Side-chain swaps in a minibinder against a Bacillales group-specific protein

The target is a group-specific protein from Bacillales, possibly a single domain of it. Its site combines a largely nonpolar helix with neighbouring strands and loops.

Target sequence: MFDPAAFDNMKVVIEGALYDMDLDGEIAITNRNDIVNIAKMSRLFNISFTLPKVTCRLLTARIELEAKLENLAAELLSGSVSEKLAGCNVTLQFIFEHEDDAKHYQAVQGIITGIWGELRNITQSVEFNPLAEQRKVKNVVTIDFVRIIGEEQMDDLIEMTAFMLTTLTALENYISRKK

The 94-residue starting binder: MTVEEMAELIREKGAKEDPEFQKEILRLLEELLKEVKKVKNPKLRKAGEQLILRFLIMAANGGEYVEVDLEPVELTEEDIKEVAKIVEEILKKR

Co-folded model of the target and the binder:
Amino acid sequence: MFDPAAFDNMKVVIEGALYDMDLDGEIAITNRNDIVNIAKMSRLFNISFTLPKVTCRLLTARIELEAKLENLAAELLSGSVSEKLAGCNVTLQFIFEHEDDAKHYQAVQGIITGIWGELRNITQSVEFNPLAEQRKVKNVVTIDFVRIIGEEQMDDLIEMTAFMLTTLTALENYISRKK
Amino acid sequence: MTVEEMAELIREKGAKEDPEFQKEILRLLEELLKEVKKVKNPKLRKAGEQLILRFLIMAANGGEYVEVDLEPVELTEEDIKEVAKIVEEILKKR
Repeated sequence: MFDPAAFDNMKVVIEGALYDMDLDGEIAITNRNDIVNIAKMSRLFNISFTLPKVTCRLLTARIELEAKLENLAAELLSGSVSEKLAGCNVTLQFIFEHEDDAKHYQAVQGIITGIWGELRNITQSVEFNPLAEQRKVKNVVTIDFVRIIGEEQMDDLIEMTAFMLTTLTALENYISRKK
Repeated sequence: MTVEEMAELIREKGAKEDPEFQKEILRLLEELLKEVKKVKNPKLRKAGEQLILRFLIMAANGGEYVEVDLEPVELTEEDIKEVAKIVEEILKKR
């Protein structure tokens, strides 16, 4: 439902790249969501994956595509009049567990910025059980691209999947080192 | 063919396939069409009607995009944003 050409093409490209990496044994896909939000007239798709053999619990990468009503309207009404509106919002996430220590937050920020650059909107959000005796947190790193990604940026989408694998590897190496 | 006539044909096709989900989407889109017809700006009204019609066509075709030959409306980027905002406000009031 509500499968405009740009959204569907971008979904196919990401699925193809990630399933190929899974078949080659580079990643293990763990979850997939394909959602129509009727109340907002929007579409959302995501895939989650991790490394085939990890020592870090919860280590997961996720890529998410969203087409909001404004994006769909731009595609459907203008036939590409506004390339800035026609397409998808792309969000990346990296999810993992570590101890609640300021050095980890700073190191993670440095790793992500080193791979993705400083111009991305990179945030960290942490969850923890306040009743637990251990000071472990679930860290969710979010990379939000500030522009709409369209069909003209399909090569960029493929490149993002490779950078996501690099990011997972860097995080596994960091977290697995005696912490 | 008018927008109303095309909407009726799409509704008739959806009833033949008869999933409850399809019925709910078609009801929503018919309600949106009614509200969009109340828009006073003629250009934005026509654009809103075409947007809802394109959603109706996709709903009737299992959610897949179908290229259709509708009379074009000359829209700026701001017009597109405004049409989307109008439909979003209608959706919020449901």

The site includes target L69, A73 and L76 on the helix, L77 just beyond it, and the nearby I38 and M41. All structures and binding changes are computed predictions, not measurements. Each candidate carries swaps in the binder and is compared with the template, the best design so far.

A59V and A84N replace alanines in binder helices 3 and 4, the first touching target M1 and the second target L69 and E70. We would expect far weaker binding. No reliable pose emerges, perhaps because larger side chains crowd these close contacts.

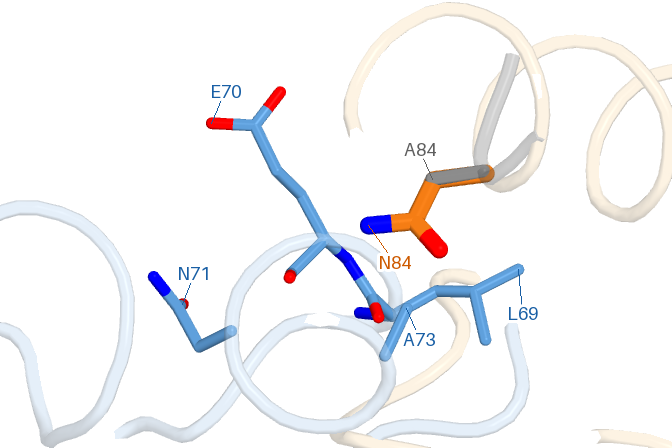
A84N laid onto the template pose near target L69 and E70, with the old side chain gray, the new one orange and target residues blue. Throughout, dashed lines are the polar contacts of just the one model drawn; a bond that most other predictions lack is treated as absent in the text.

L51E and M58L alter helix 3, where L51 rests on target A73, L76 and L77, and M58 on target F2 and L76. Predicted affinity is much lower. The binder has no dependable placement, plausibly because burying glutamate among nonpolar groups is costly, though M58L may contribute.

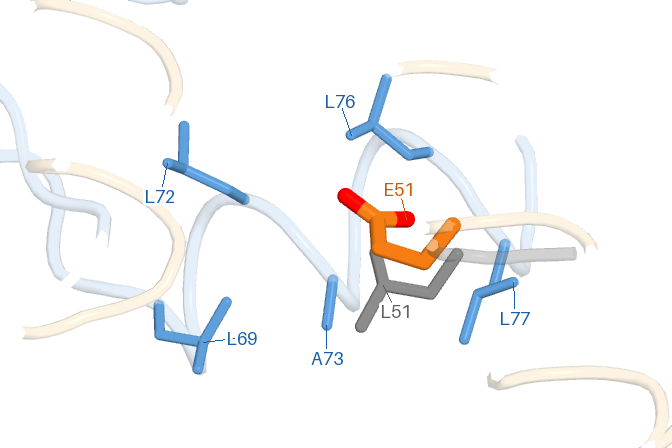
L51E laid onto the template pose near target A73, L76 and L77.

L51P replaces the same leucine, while K81M changes a helix 4 lysine lying against target E70 and L85. Owing to this pair, the modelled complex weakens sharply. Its pose is unresolved. Proline can disrupt a helix, and methionine removes a charge that complements target E70.

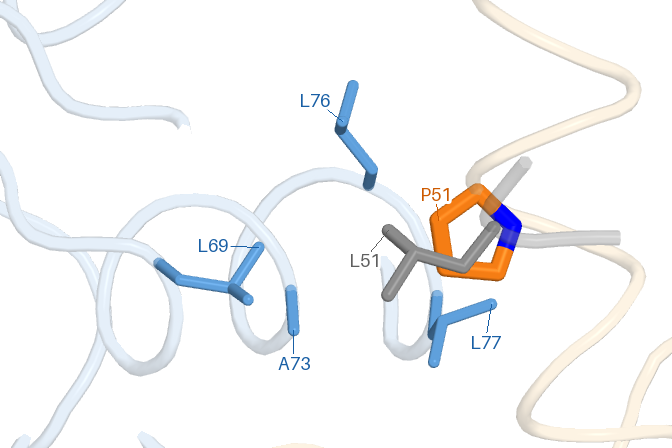
L51P laid onto the template pose near target A73, L76 and L77.

L28F and V83Y enlarge residues in helices 2 and 4 that only graze the target, L28 at target I38 and M41, and V83 at target L77. The candidate is likely a far poorer binder. No convincing complex forms, so these margins may lack room for rings.

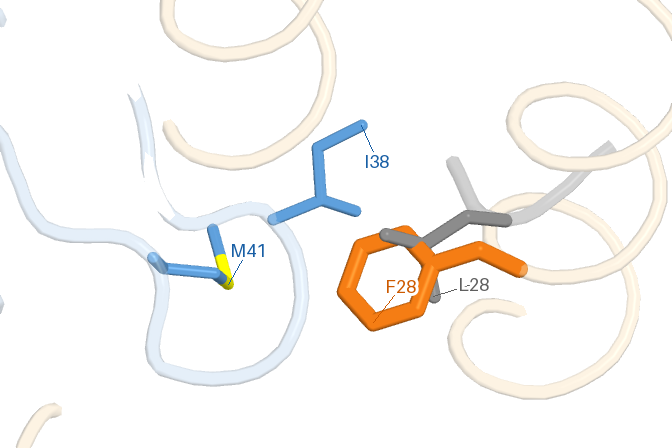
L28F beside target I38 and M41.

E64K and V73I change loop residues with no lasting target contact. Against the template, predicted binding is stronger. K64 forms a salt bridge with target D3, binder I25 gains target F2, and I73 still has no steady partner. Reversing the charge near an aspartate plausibly helps, although neither swap is tested alone. Both enter the template.

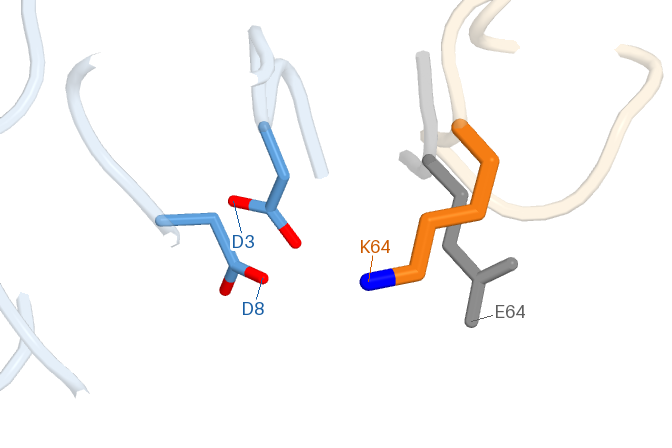
E64K beside target D3 and D8.

Q22L and K37E alter helix 2 residues that also lack stable target contacts. The pair is predicted to lower affinity severely. The pose becomes uncertain, which the contacts do not explain.

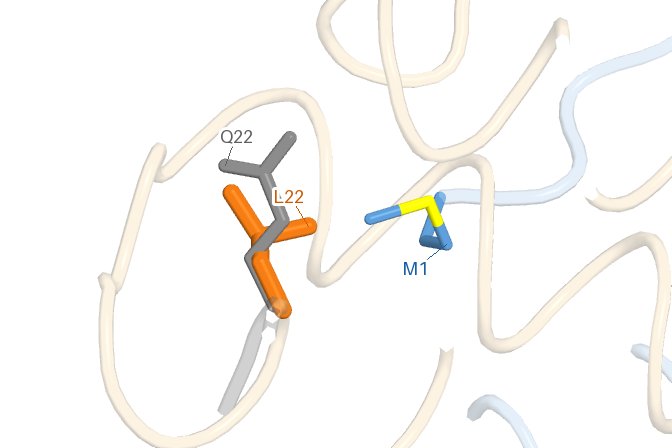
Q22L laid onto the template pose near target M1.

T76S and D79E are conservative swaps at the approach to helix 4 and within it, where neither old residue steadily meets the target. We would expect stronger binding. The new residues remain out of steady contact, but the pose shifts. Binder L51 gains target L69 and binder F55 gains target V36 and I38, while helix 2 loses packing on target F2 and I38. The effect seems indirect, perhaps through the way helix 4 begins. Both swaps are carried forward.

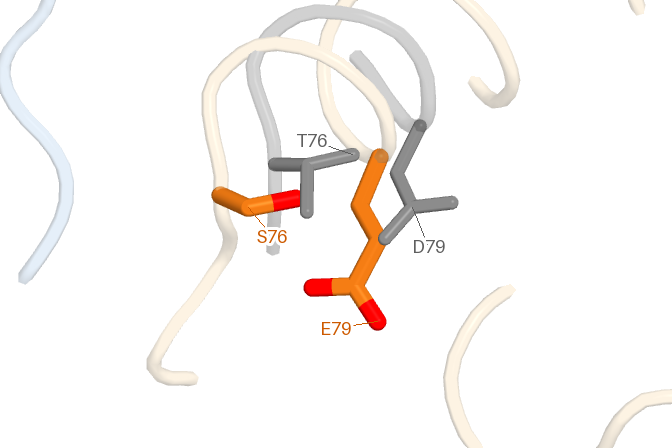
T76S and D79E, with no target residue close enough to be drawn.

F55I replaces the helix 3 ring nestled among target V36, I38, M41 and L72, and L75R replaces a loop leucine touching target L77. Computed affinity is much lower. No trustworthy pose results. The smaller isoleucine could leave a gap, or arginine could be ill suited to a leucine partner.

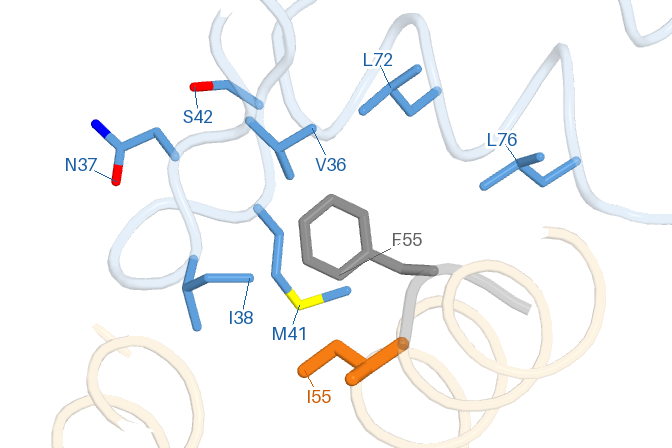
F55I laid onto the template pose near target V36, I38, M41 and L72.

I73N changes a loop residue without a steady target partner, and A84M enlarges the alanine facing target L69 and E70. With these swaps, the predicted complex weakens greatly. Its arrangement is unclear. As with A84N, crowding is a reasonable suspicion, though I73N could also unsettle the loop.

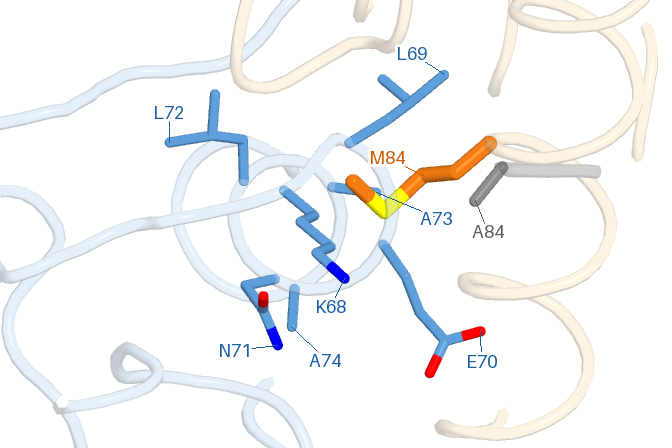
A84M laid onto the template pose near target L69, E70 and A73.

I25A trims a helix 2 residue that brushes target I38, while F55I again removes the ring among target V36, I38, M41 and L72. Binding is likely on par with the template, which is retained. A25 loses contact and I55 keeps only target M41 and L72, but binder I52 and L56 gain target M41, and binder A59 gains target V36. Such repacking may compensate. The ring is thus dispensable here, casting suspicion on L75R in the earlier pairing, unless I25A offsets its removal.

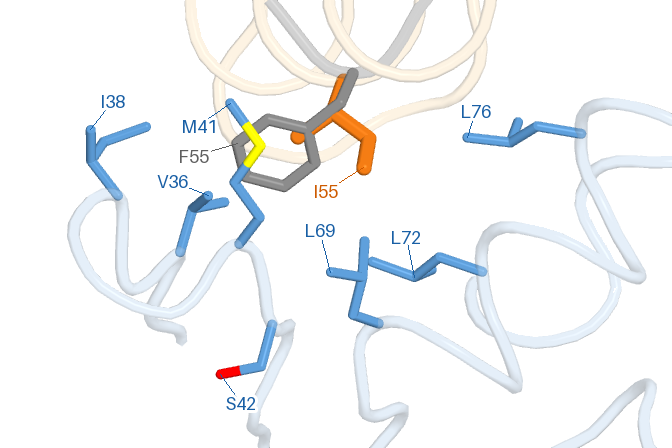
F55I beside target V36, I38, M41 and L72.

L51G removes the side chain covering target L69, A73, L76 and L77, and L91V shortens a helix 4 residue touching target K40 and M41. Against the template, modelled binding is far weaker. G51 only skims target L77, and V91 retains just target M41. Lost nonpolar packing is the likely cause, in keeping with the other swaps at position 51.

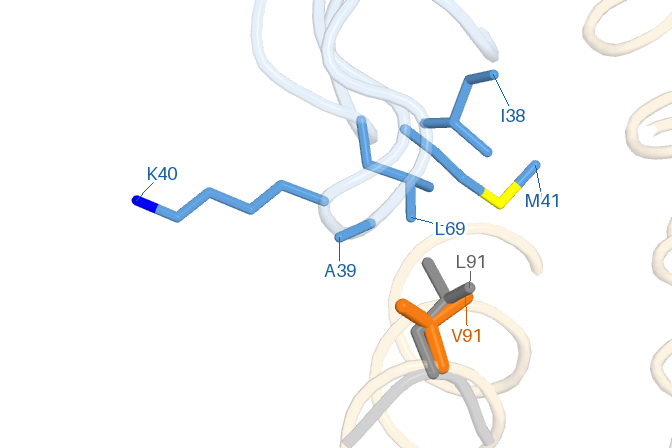
L91V beside target K40 and M41.

A47M and A59L enlarge helix 3 alanines that lightly touch target L77 and target V36 and I38, respectively. The pair is predicted to be strongly affinity-lowering. M47 adds no packing, L59 meets target M1, and the pose moves, separating binder L51 from target L69 and binder F55 from target V36 and I38. Bulk at position 59 may displace the helix, as it may with valine.

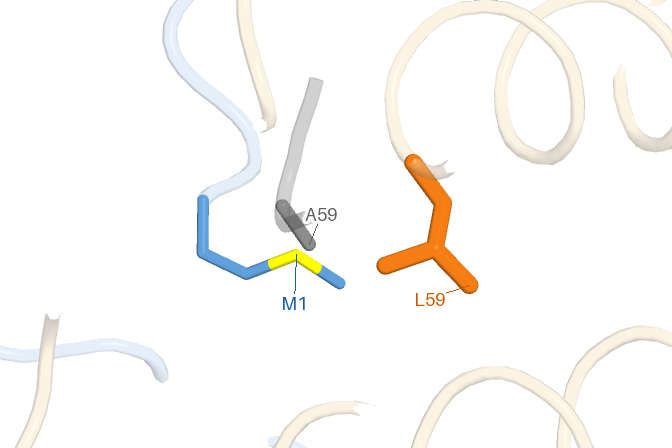
A59L near target M1, with the old binder laid onto the new pose.

E77I and K81S replace charged helix 4 residues, E77 lying against target K84 and L85, and K81 against target E70 and L85. We would expect much weaker binding. No pose is well supported. Each swap removes a long side chain beside an opposite charge, so both packing and attraction may suffer.

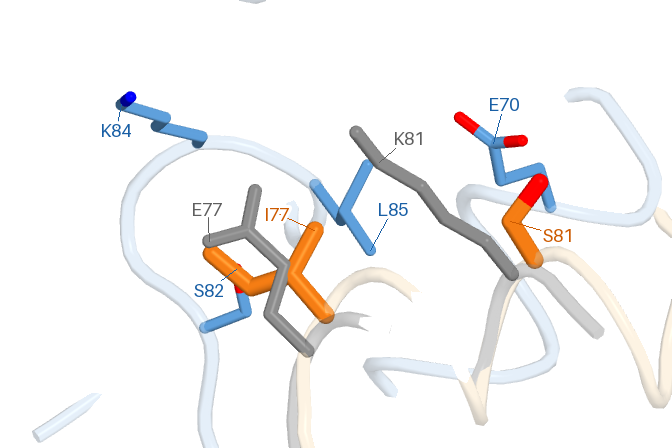
E77I and K81S laid onto the template pose near target E70, K84 and L85.

R54I replaces a helix 3 arginine that rests on target L76 and hydrogen-bonds to its backbone, while V87I extends a helix 4 valine touching target M41 and L69. Predicted affinity is similar, and the template stands. Both isoleucines keep these packing partners, binder M58 gains target L76, and binder L91 gains target A39. The added packing may balance the lost hydrogen bond.

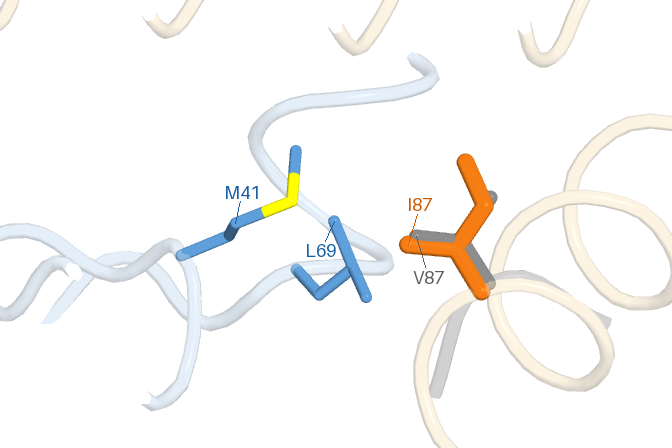
V87I beside target M41 and L69.

I52T alters a helix 3 residue in slight contact with target M41, and L75F enlarges the loop leucine on target L77. Owing to the two swaps, the computed complex weakens substantially. T52 loses contact, while F75 keeps target L77 and adds a backbone hydrogen bond to target S80. The pose shifts, and despite gains elsewhere, binder L51 leaves target L69 and binder F55 leaves target V36 and I38. These losses, also seen with A47M and A59L, may outweigh the gains.

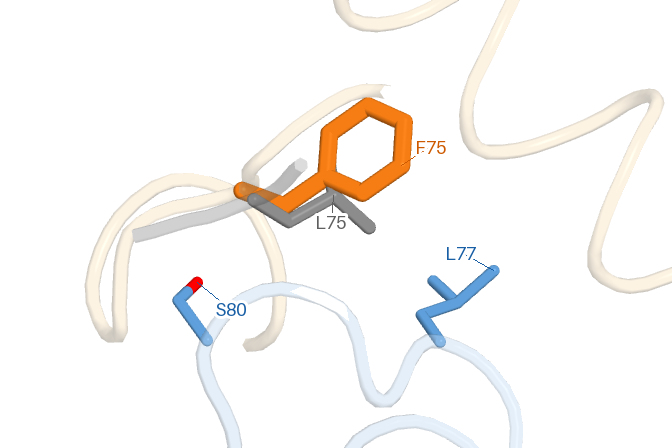
L75F beside target L77 and S80.

F21Y modifies a helix 2 ring at the fringe of target I38, and I80F enlarges a helix 4 residue seated on target A73, A74 and L85. The candidate is likely a poorer binder. Y21 packs against target I38 and F80 additionally reaches target E70 and L77, but binder E77, K81 and A84 lose target L85, E70 and L69, respectively. The new ring may prop its helix away from the target.

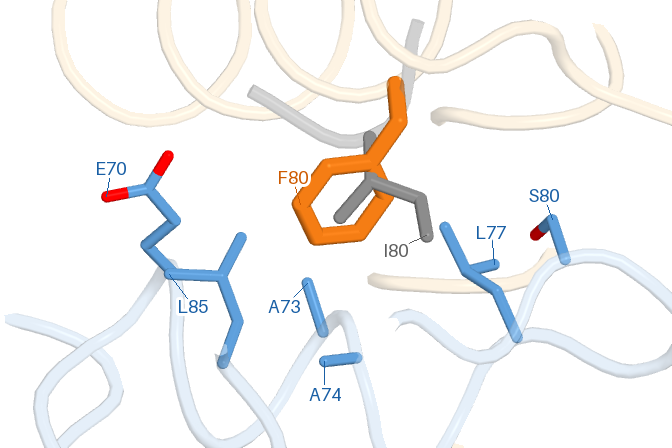
I80F beside target E70, A73, A74, L77 and L85.

The best design carries E64K, V73I, T76S and D79E and is predicted to bind far better than the start. Its confidently modelled interface includes a backbone hydrogen bond from binder G63 to target R43, although the earlier K64 salt bridge is not among its main contacts.

Final sequence: MTVEEMAELIREKGAKEDPEFQKEILRLLEELLKEVKKVKNPKLRKAGEQLILRFLIMAANGGKYVEVDLEPIELSEEEIKEVAKIVEEILKKR

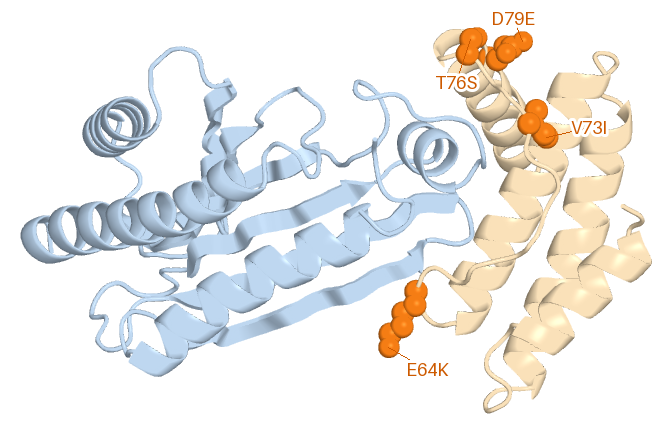
The whole final complex, with the target pale blue, the binder pale orange and side chains that differ from the start as orange spheres.

The predictions favor a closely fitted nonpolar face on binder helices 3 and 4, although paired swaps leave individual preferences tentative. Binder position 51 suits leucine against target L69, A73, L76 and L77, and position 55 a hydrophobic group against target M41 and L72. Leucines at binder 75 and 91 and isoleucine at 80 extend this face, with small alanines at 59 and 84. Binder E77 and K81 offer complementary charges beside target K84 and E70, while K64, S76 and E79 belong to favorable peripheral changes. Isoleucine appears tolerable at 55 alongside I25A, and at 54 and 87 together. The predictions discourage charge, proline or glycine at 51, arginine at 75, and extra bulk at 59, 75, 80 or 84, even where it creates new contacts.